Case study: a nanobody against an RNA 2',3'-cyclic phosphodiesterase

The target is RNA 2',3'-cyclic phosphodiesterase from Bacillota: MRLFVAVTFTESIKTAVYEVEERLRQYCNGGTFTNRENLHLTVVFIGETNRIEEVKQAMNGAVSKIAAEPFLITINGLGKFRRNEGDIYWMGIEKQEVLWKLQKALVKELKEAGFYDIDDREYKPHLTLGRRVRVKNDFHEKEFAKDIPSLKMEVGKISLMKSERVNGKLVYTEIYHTIIHC

The starting binder is a nanobody, numbered here straight along its chain and not by an antibody scheme: QVQLQESGGGLVQAGGSLRLSCAASGGTSDIAMMAWFRQAPGKAREFAAGIGRGGIMKDYEDSVKGRFTISRDNAKNTMYLQMNSLKPEDTAVYYCAALEDPYVPNIDDYDNYEYWGKGTQVTVSS

Here is the predicted structure of the unmutated complex.
């Protein structure tokens, strides 16, 4: 299975983010945009493995060490990575101590479990809107960003997601989650 | 910017072997994932194999599994694809690809890859 750990969004957050994505599309000549149902915040990418129980144990261990209660995240802003074949556009996540510590603990747990390829660079979370994006000449990034709302969402779990293609479509399915308890 | 250069393509008879190389330069310490994609005549560019930063996590498209082996030498910033038991249907342009974004959940989607080589032709005769 191709696995990753994510924060999943409420329907209201998905709707608000998708509205930003749809607005961005109006200024684009090309690109591949994230399906509304696939909007998420990646915590750790794992990749192809059959060691699902070790991943679950790492998730439980990281949460028990770090996250004593649900916490708020703030989604806002517009950023991009410049690429030769079109840019990657994303919404940012404001620095949140619990989220960053949780991600670091999860990386440590996974590496100790033998997932040595897990990326251990500084966490830079972002919510991808589109890839290979080419904007029209009338796109002004700063003016566009002024109308992007600041969205707040409670994080009460982290989810183990499976990535697969079903009839050629990319589908993310939650196969497990770890609840963050008071 | 990361730059990728493929080599090792050519003409081979069915049942033969080839080894592709992809040399990476420019900002290579930021690469999270590397992959080989291939494009057969008249077809879309399709995932063949991918490899993680440490060279341990490996992922293969089903039709090449057991025949192709991906590997990585981080000291040389080079990725390899050993292709054994080649079939005429393996005929394609093979592209090296890389991504810096370590949070991409679908390694088999070419739209997620941020850097691309020019490709190398592999032709398998019957």
């Amino acid at each position: 299975m191709r696995l990753f750990v994510a924060v999943t969004f409420t329907e209201s957050i998905k709707t608000a983010v998708y509205e930003v994505e749809e607005r961005l599309r109006q200024y684009c000549n090309g690109g591949t945009f994230t399906n509304r149902e696939n909007l998420h915040l990646t915590v750790v990418f794992i990749g192809e493995t059959n060691r699902i129980e070790e991943v679950k144990q790492a998730m439980n261990g990281a949460v028990s060490k770090i996250a004593a209660e649900p916490f708020l995240i703030t989604i806002n802003g517009l950023g991009k990575f410049r690429r030769n074949e079109g840019d990657i556009y994303w919404m940012g996540i404001e620095k949140q101590e619990v989220l960053w510590k949780l991600q670091k603990a999860l990386v440590k747990e996974l590496k100790e479990a033998g997932f040595y390829d897990i990326d251990d660079r500084e966490y830079k979370p972002h919510l991808t809107l589109g890839r290979r994006v080419r904007v029209k000449n009338d796109f002004h990034e700063k003016e566009f960003a002024k109308d992007i709302p600041s969205l707040k969402m409670e994080v009460g779990k982290i989810s183990l997601m499976k990535s697969e293609r079903v009839n050629g479509k990319l589908v993310y399915t939650e196969i497990y989650h770890t609840i963050i308890h008071c | 910017q990361v730059q990728l250069q493929e080599s090792g393509g050519g003409l081979v008879q069915a049942g033969g072997s080839l080894r592709l190389s992809c040399a990476a330069s420019g900002g290579t310490s930021d690469i999270a994932m590397m992959a080989w994609f291939r494009q057969a005549p008249g077809k879309a560019r399709e995932f063949a194999a991918g490899i993680g930063r440490g060279g341990i996590m490996k992922d293969y498209e089903d039709s090449v599994k057991g025949r192709f082996t991906i590997s990585r030498d981080n000291a040389k910033n080079t990725m390899y694809l050993q292709m054994n038991s080649l079939k005429p249907e393996d005929t394609a342009v093979y592209y090296c690809a890389a991504l810096e974004d370590p949070y991409v959940p679908n390694i088999d989607d070419y739209d997620n890859y941020e850097y691309w080589g020019k490709g190398t032709q592999v032709t398998v005769s019957s």

Every structure, contact, gain, loss and neutral effect described below is a computational estimate; none has been measured.

The first step is Tyr103Asn, in the long third loop, CDR3. In the starting design, which is the current lead, Tyr103 lies against the target's Thr42, Tyr123, Lys124 and His126. Its side chain hydrogen-bonds to the backbone of Lys124, and its own backbone bonds to Thr42. In the event of Tyr103Asn, affinity for the target will probably decrease, and by a large margin. Asn103 keeps the backbone bond and the contact with Thr42 but loses the rest. The likely reason is that a small polar side chain cannot replace the broad aromatic surface of tyrosine. Tyr103 stays.

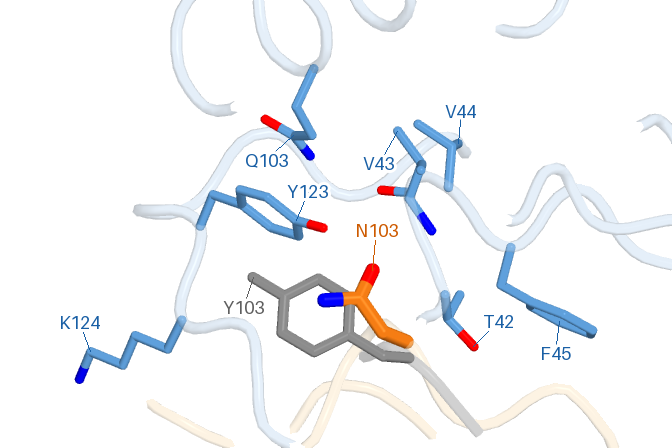
Tyr103Asn beside the target's Thr42, Tyr123 and Lys124, with the old side chain in gray, the new one in orange and target residues in blue. Throughout, dashed lines are the polar contacts of just the one model drawn; the text counts only contacts that most of the models share.

The next step joins two replacements, Lys58Ala/Tyr103Ser. Lys58, in CDR2, makes only a glancing contact with the target's Glu48, while Tyr103 has the contacts already described. Lys58Ala/Tyr103Ser probably impairs binding, by a plain margin. Ser103 retains only Thr42, Ala58 has no lasting contact, and the salt bridge from the binder's Asp30 to the target's Arg121 disappears. Loss of the tyrosine ring may again contribute, but the pair cannot be separated. Neither replacement is kept.

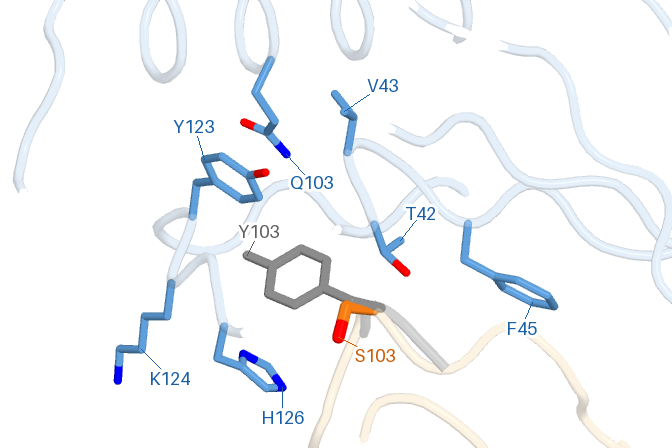
Tyr103Ser beside the target's Thr42, Tyr123, Lys124 and His126.

Pro105Thr is also in CDR3. Pro105 rests against the target's Phe4 and Tyr172, and its backbone hydrogen-bonds to Ser163. Against the target, Pro105Thr makes for a better binder, according to the prediction, and it becomes the current lead. Thr105 keeps those contacts, reaches His40 and adds a hydrogen bond to Tyr172. That extra bond, which proline's side chain cannot make, is a plausible source of the gain.

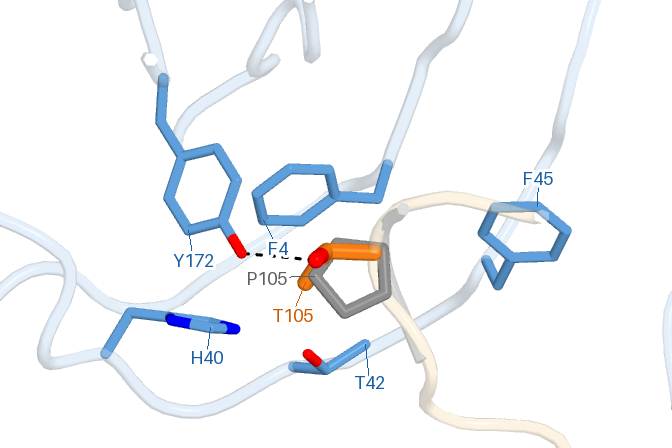
Pro105Thr beside the target's Phe4, His40 and Tyr172.

Asp59Tyr falls in CDR2. Asp59 forms a salt bridge with the target's Arg2 and lies against Glu48, whose like charge is unfavorable. In the event of Asp59Tyr, affinity for the target will probably stay put. Tyr59 gives up the salt bridge but covers Gly47 and Glu48. The larger surface may offset the lost charge pairing. The replacement is not carried forward.

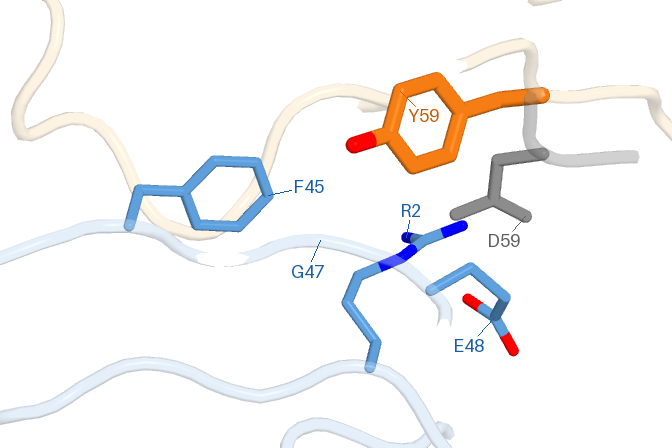
Asp59Tyr beside the target's Arg2, Gly47 and Glu48.

Tyr103Glu returns to CDR3. In the current lead, the Tyr103 side chain also hydrogen-bonds to the backbone of the target's Glu122, besides its earlier contacts. Tyr103Glu probably impairs binding, and severely. The model gives no reliable placement for the altered binder, so new contacts cannot be described. Exchanging an aromatic ring for a charged, flexible chain is a reasonable suspect. Tyr103 remains in the lead.

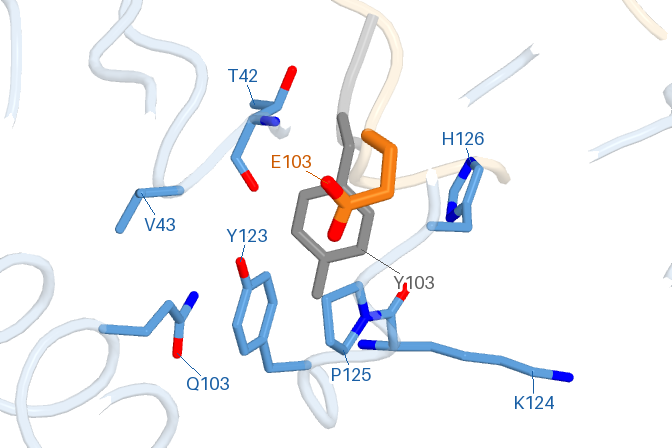
Tyr103Glu beside the target's Thr42, Tyr123, Lys124 and His126.

Val104Lys/Asp111Tyr changes two CDR3 positions. Val104 rests on the target's Phe45. Asp111 hydrogen-bonds to Thr32, touches Arg131 and Arg132, and forms a salt bridge with Arg132. Against the target, Val104Lys/Asp111Tyr makes for a much worse binder in the model's estimate. Again the predicted arrangement is too uncertain to read contacts from. The pair puts a charge where a nonpolar side chain had been and removes an acid from beside arginines; either could matter, and the step does not show which. Both are dropped.

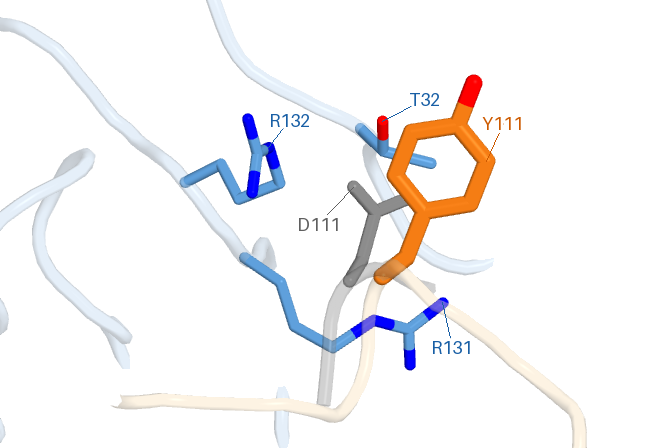
Asp111Tyr beside the target's Thr32, Arg131 and Arg132.

Ala32Trp is in CDR1, where Ala32 only grazes the target's Asp119 and Arg121. In the event of Ala32Trp, affinity for the target will probably decrease sharply. Yet Trp32 gains contacts: it lies against Phe45 and Asp119, and its side chain hydrogen-bonds to the backbone of Asp117. Meanwhile the binder's Met33 loses Phe45, and Met57 and Asp59 both lose Glu48. Tryptophan's bulk may displace these neighbors, although the contacts alone do not account for so large a fall. Ala32 is retained.

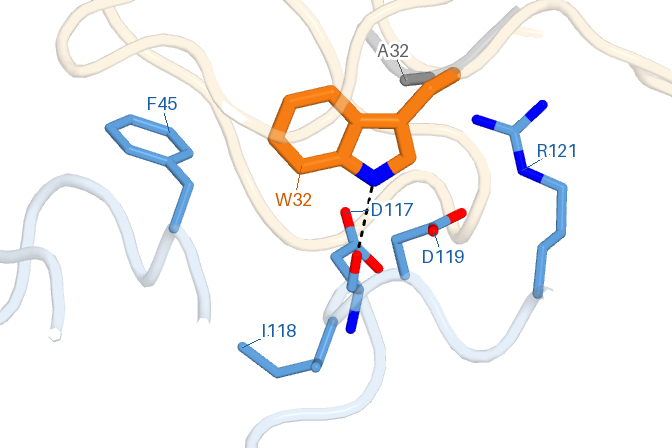
Ala32Trp beside the target's Phe45, Asp117 and Asp119.

Tyr103Glu/Tyr113Phe revisits the same CDR3 tyrosine with a second replacement nearby in sequence. Tyr103 has its full set of contacts, while Tyr113 only brushes the target's Arg132. Tyr103Glu/Tyr113Phe probably impairs binding, again by a large margin. Here Glu103 is placed: it keeps Thr42 and hydrogen-bonds to His126, but contact with Tyr123 and Lys124 is gone. Phe113 has no stable contact. The lost aromatic surface at 103 is a likely contributor, though the shares are unknown. The lead is unchanged.

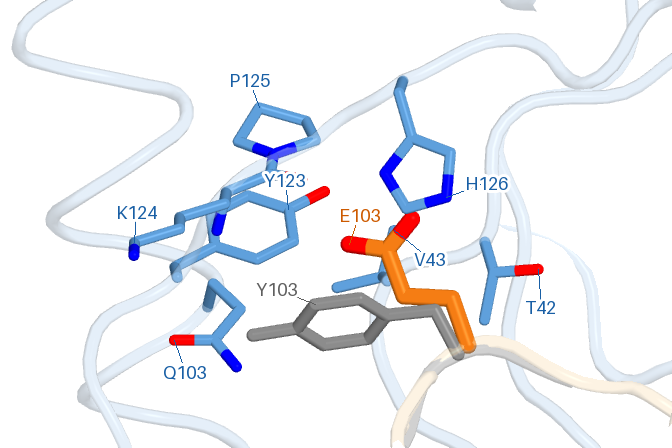
Tyr103Glu, made together with Tyr113Phe, beside the target's Thr42, Tyr123, Lys124 and His126.

Val104Ile is a modest enlargement in CDR3, at the residue resting on the target's Phe45. Against the target, Val104Ile makes for a better binder, as predicted, and joins Pro105Thr in the current lead. Ile104 still rests on Phe45, while a few contacts made by Met57 and Tyr103 drop out. The contact list therefore does not explain the gain; slightly more nonpolar surface beside an aromatic residue is one possibility.

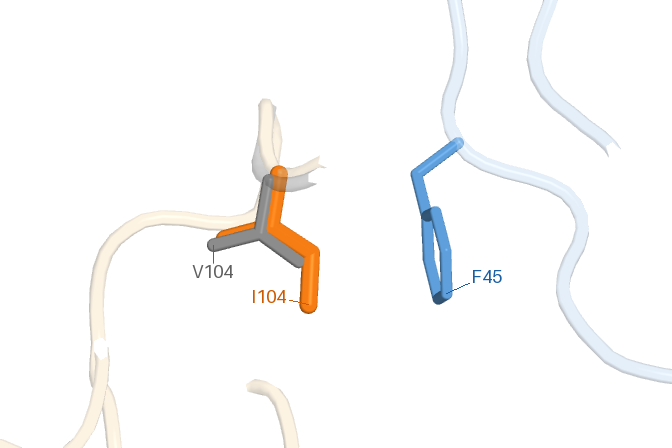
Val104Ile beside the target's Phe45.

Asp59Gly returns to CDR2, where Asp59 pairs with the target's Arg2 and lies against Glu48. In the event of Asp59Gly, affinity for the target will probably decrease, by a plain margin. Gly59 retains only a faint contact with Arg2. Some bonds appear elsewhere, including one from the backbone of the binder's Tyr60 to Arg2, but evidently without compensating. Glycine offers neither charge nor side-chain surface, which may be why it fares less well than tyrosine did here. Asp59 stays.

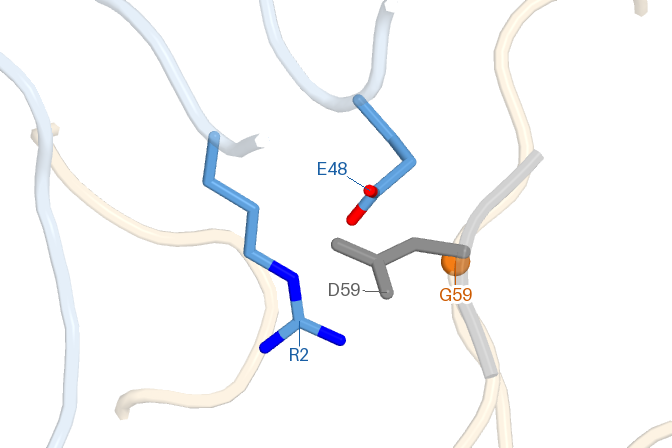
Asp59Gly beside the target's Arg2 and Glu48.

Gly52Ser/Asp108Tyr spans CDR2 and CDR3. Gly52 barely reaches the target's Asp117, whereas Asp108 forms salt bridges with both Arg2 and Arg165. Gly52Ser/Asp108Tyr probably impairs binding, and strongly. Ser52 gains a hydrogen bond to Asp117; Tyr108 keeps Arg2 through contact and a hydrogen bond but loses Arg165. Removing a negative charge from between two arginines is a likely cost, though the serine's effect is not isolated. Neither is kept.

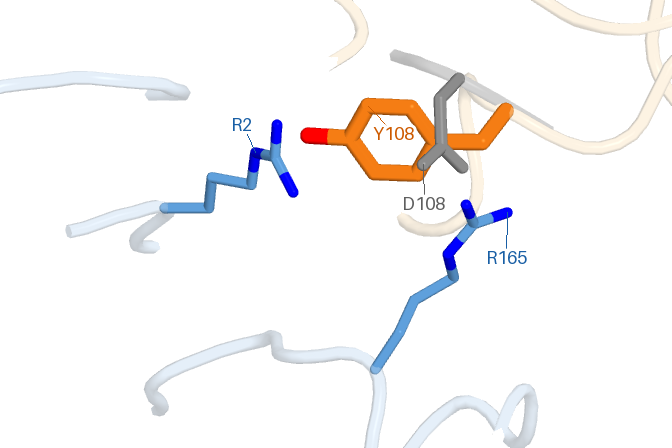
Asp108Tyr beside the target's Arg2 and Arg165.

Lys58Glu reverses the charge of a CDR2 residue that makes only slight contact with the target's Glu48. Against the target, Lys58Glu makes for an essentially unchanged binder, by the model's estimate. Glu58 has the same slight contact. Such a marginal position probably has little influence, even with its charge reversed. Lys58 remains.

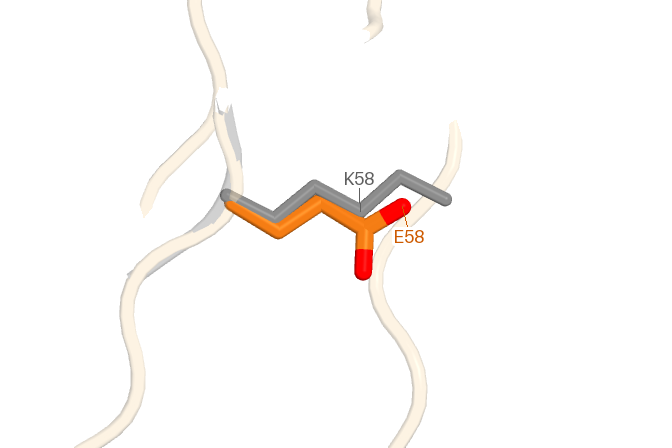
Lys58Glu, with no target residue close enough to be drawn.

Asp111Asn/Glu114Leu alters two acids in CDR3. Asp111 binds the target's Thr32 and Arg132 and touches Arg131; Glu114 lies against Arg83 and forms a salt bridge with it. In the event of Asp111Asn/Glu114Leu, affinity for the target will probably stay put. Asn111 keeps both arginines, with a hydrogen bond to Arg132, and Leu114 still covers Arg83. Surviving contact may make up for the lost charge, or two opposing effects may cancel. The acids stay in the lead.

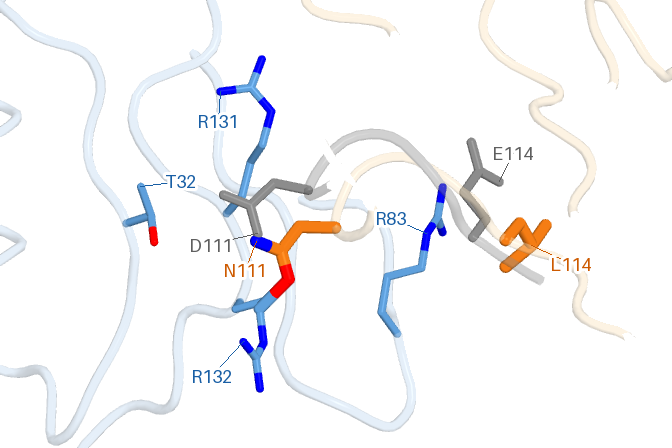
Asp111Asn/Glu114Leu beside the target's Thr32, Arg83, Arg131 and Arg132.

Asp101Glu lengthens a CDR3 side chain that hydrogen-bonds to the target's His126. Asp101Glu probably impairs binding, by a large margin. No dependable placement emerges, so the new contacts are unknown. Because the charge is the same, the added length is the likelier problem. Asp101 is retained.

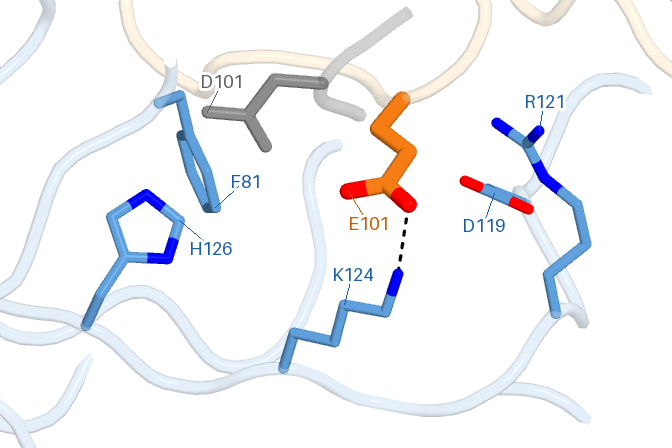
Asp101Glu beside the target's Asp119, Arg121, Lys124 and His126.

Asp30Glu makes a similar extension in CDR1. Asp30 forms a salt bridge with the target's Arg121 and also bonds to it through its backbone. Against the target, Asp30Glu makes for a binder predicted to be much the same. Glu30 preserves both interactions, so either acid seems able to serve here. The replacement is not carried forward.

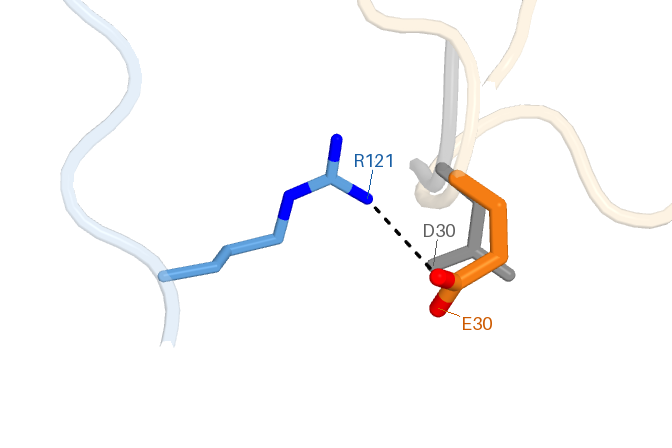
Asp30Glu beside the target's Arg121.

Asn112Val/Glu114Asp changes two CDR3 residues. Asn112 hydrogen-bonds to the target's Arg131, and Glu114 touches and forms a salt bridge with Arg83. In the event of Asn112Val/Glu114Asp, affinity for the target will probably increase, by a plain margin, and both replacements enter the lead. Val112 now lies against Arg131 without the hydrogen bond, while Asp114 keeps the salt bridge. Nonpolar contact at 112 may help, but the gain belongs to the pair.

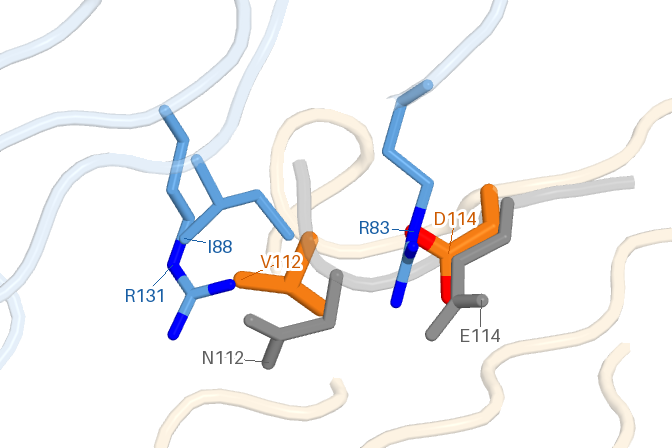
Asn112Val/Glu114Asp beside the target's Arg83 and Arg131.

The best design overall carries Val104Ile, Pro105Thr, Asn112Val and Glu114Asp, and is predicted to bind far better than the starting nanobody: QVQLQESGGGLVQAGGSLRLSCAASGGTSDIAMMAWFRQAPGKAREFAAGIGRGGIMKDYEDSVKGRFTISRDNAKNTMYLQMNSLKPEDTAVYYCAALEDPYITNIDDYDVYDYWGKGTQVTVSS

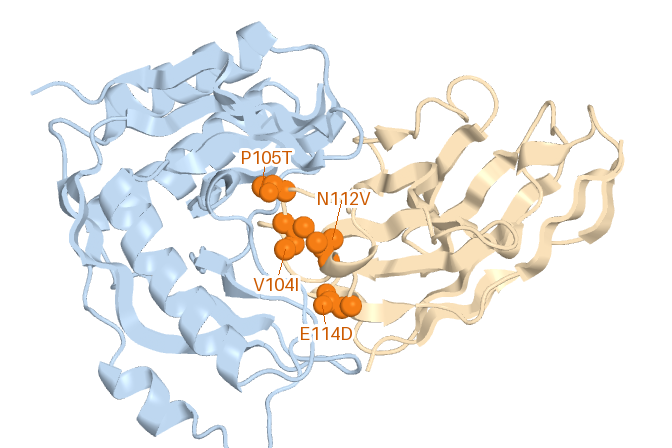
The whole final complex, with the target in pale blue, the binder in pale orange and the side chains that differ from the start as orange spheres.

What the predictions favor is a CDR3 that matches a target surface rich in arginine, with aromatic patches. Position 103 wants tyrosine against Thr42, Tyr123 and Lys124; asparagine and glutamate each fail alone, and serine does poorly in a pair. Position 104 favors isoleucine near Phe45, and lysine there is doubtful, having been tried only alongside Asp111Tyr. Position 105 favors threonine, which can bond to Tyr172. Position 101 calls for aspartate, not the longer glutamate, whereas position 30 accepts either acid opposite Arg121. An acid at 108 suits Arg2 and Arg165, though the evidence comes from a paired replacement. At 59, aspartate or tyrosine serves, but glycine should be avoided. Valine at 112 with aspartate at 114 is favored as a pair; the neutral result for Asn111 with Leu114 cautions against treating every salt bridge as essential. Position 32 should stay small, since tryptophan is costly despite its new contacts, and position 58 can take either charge.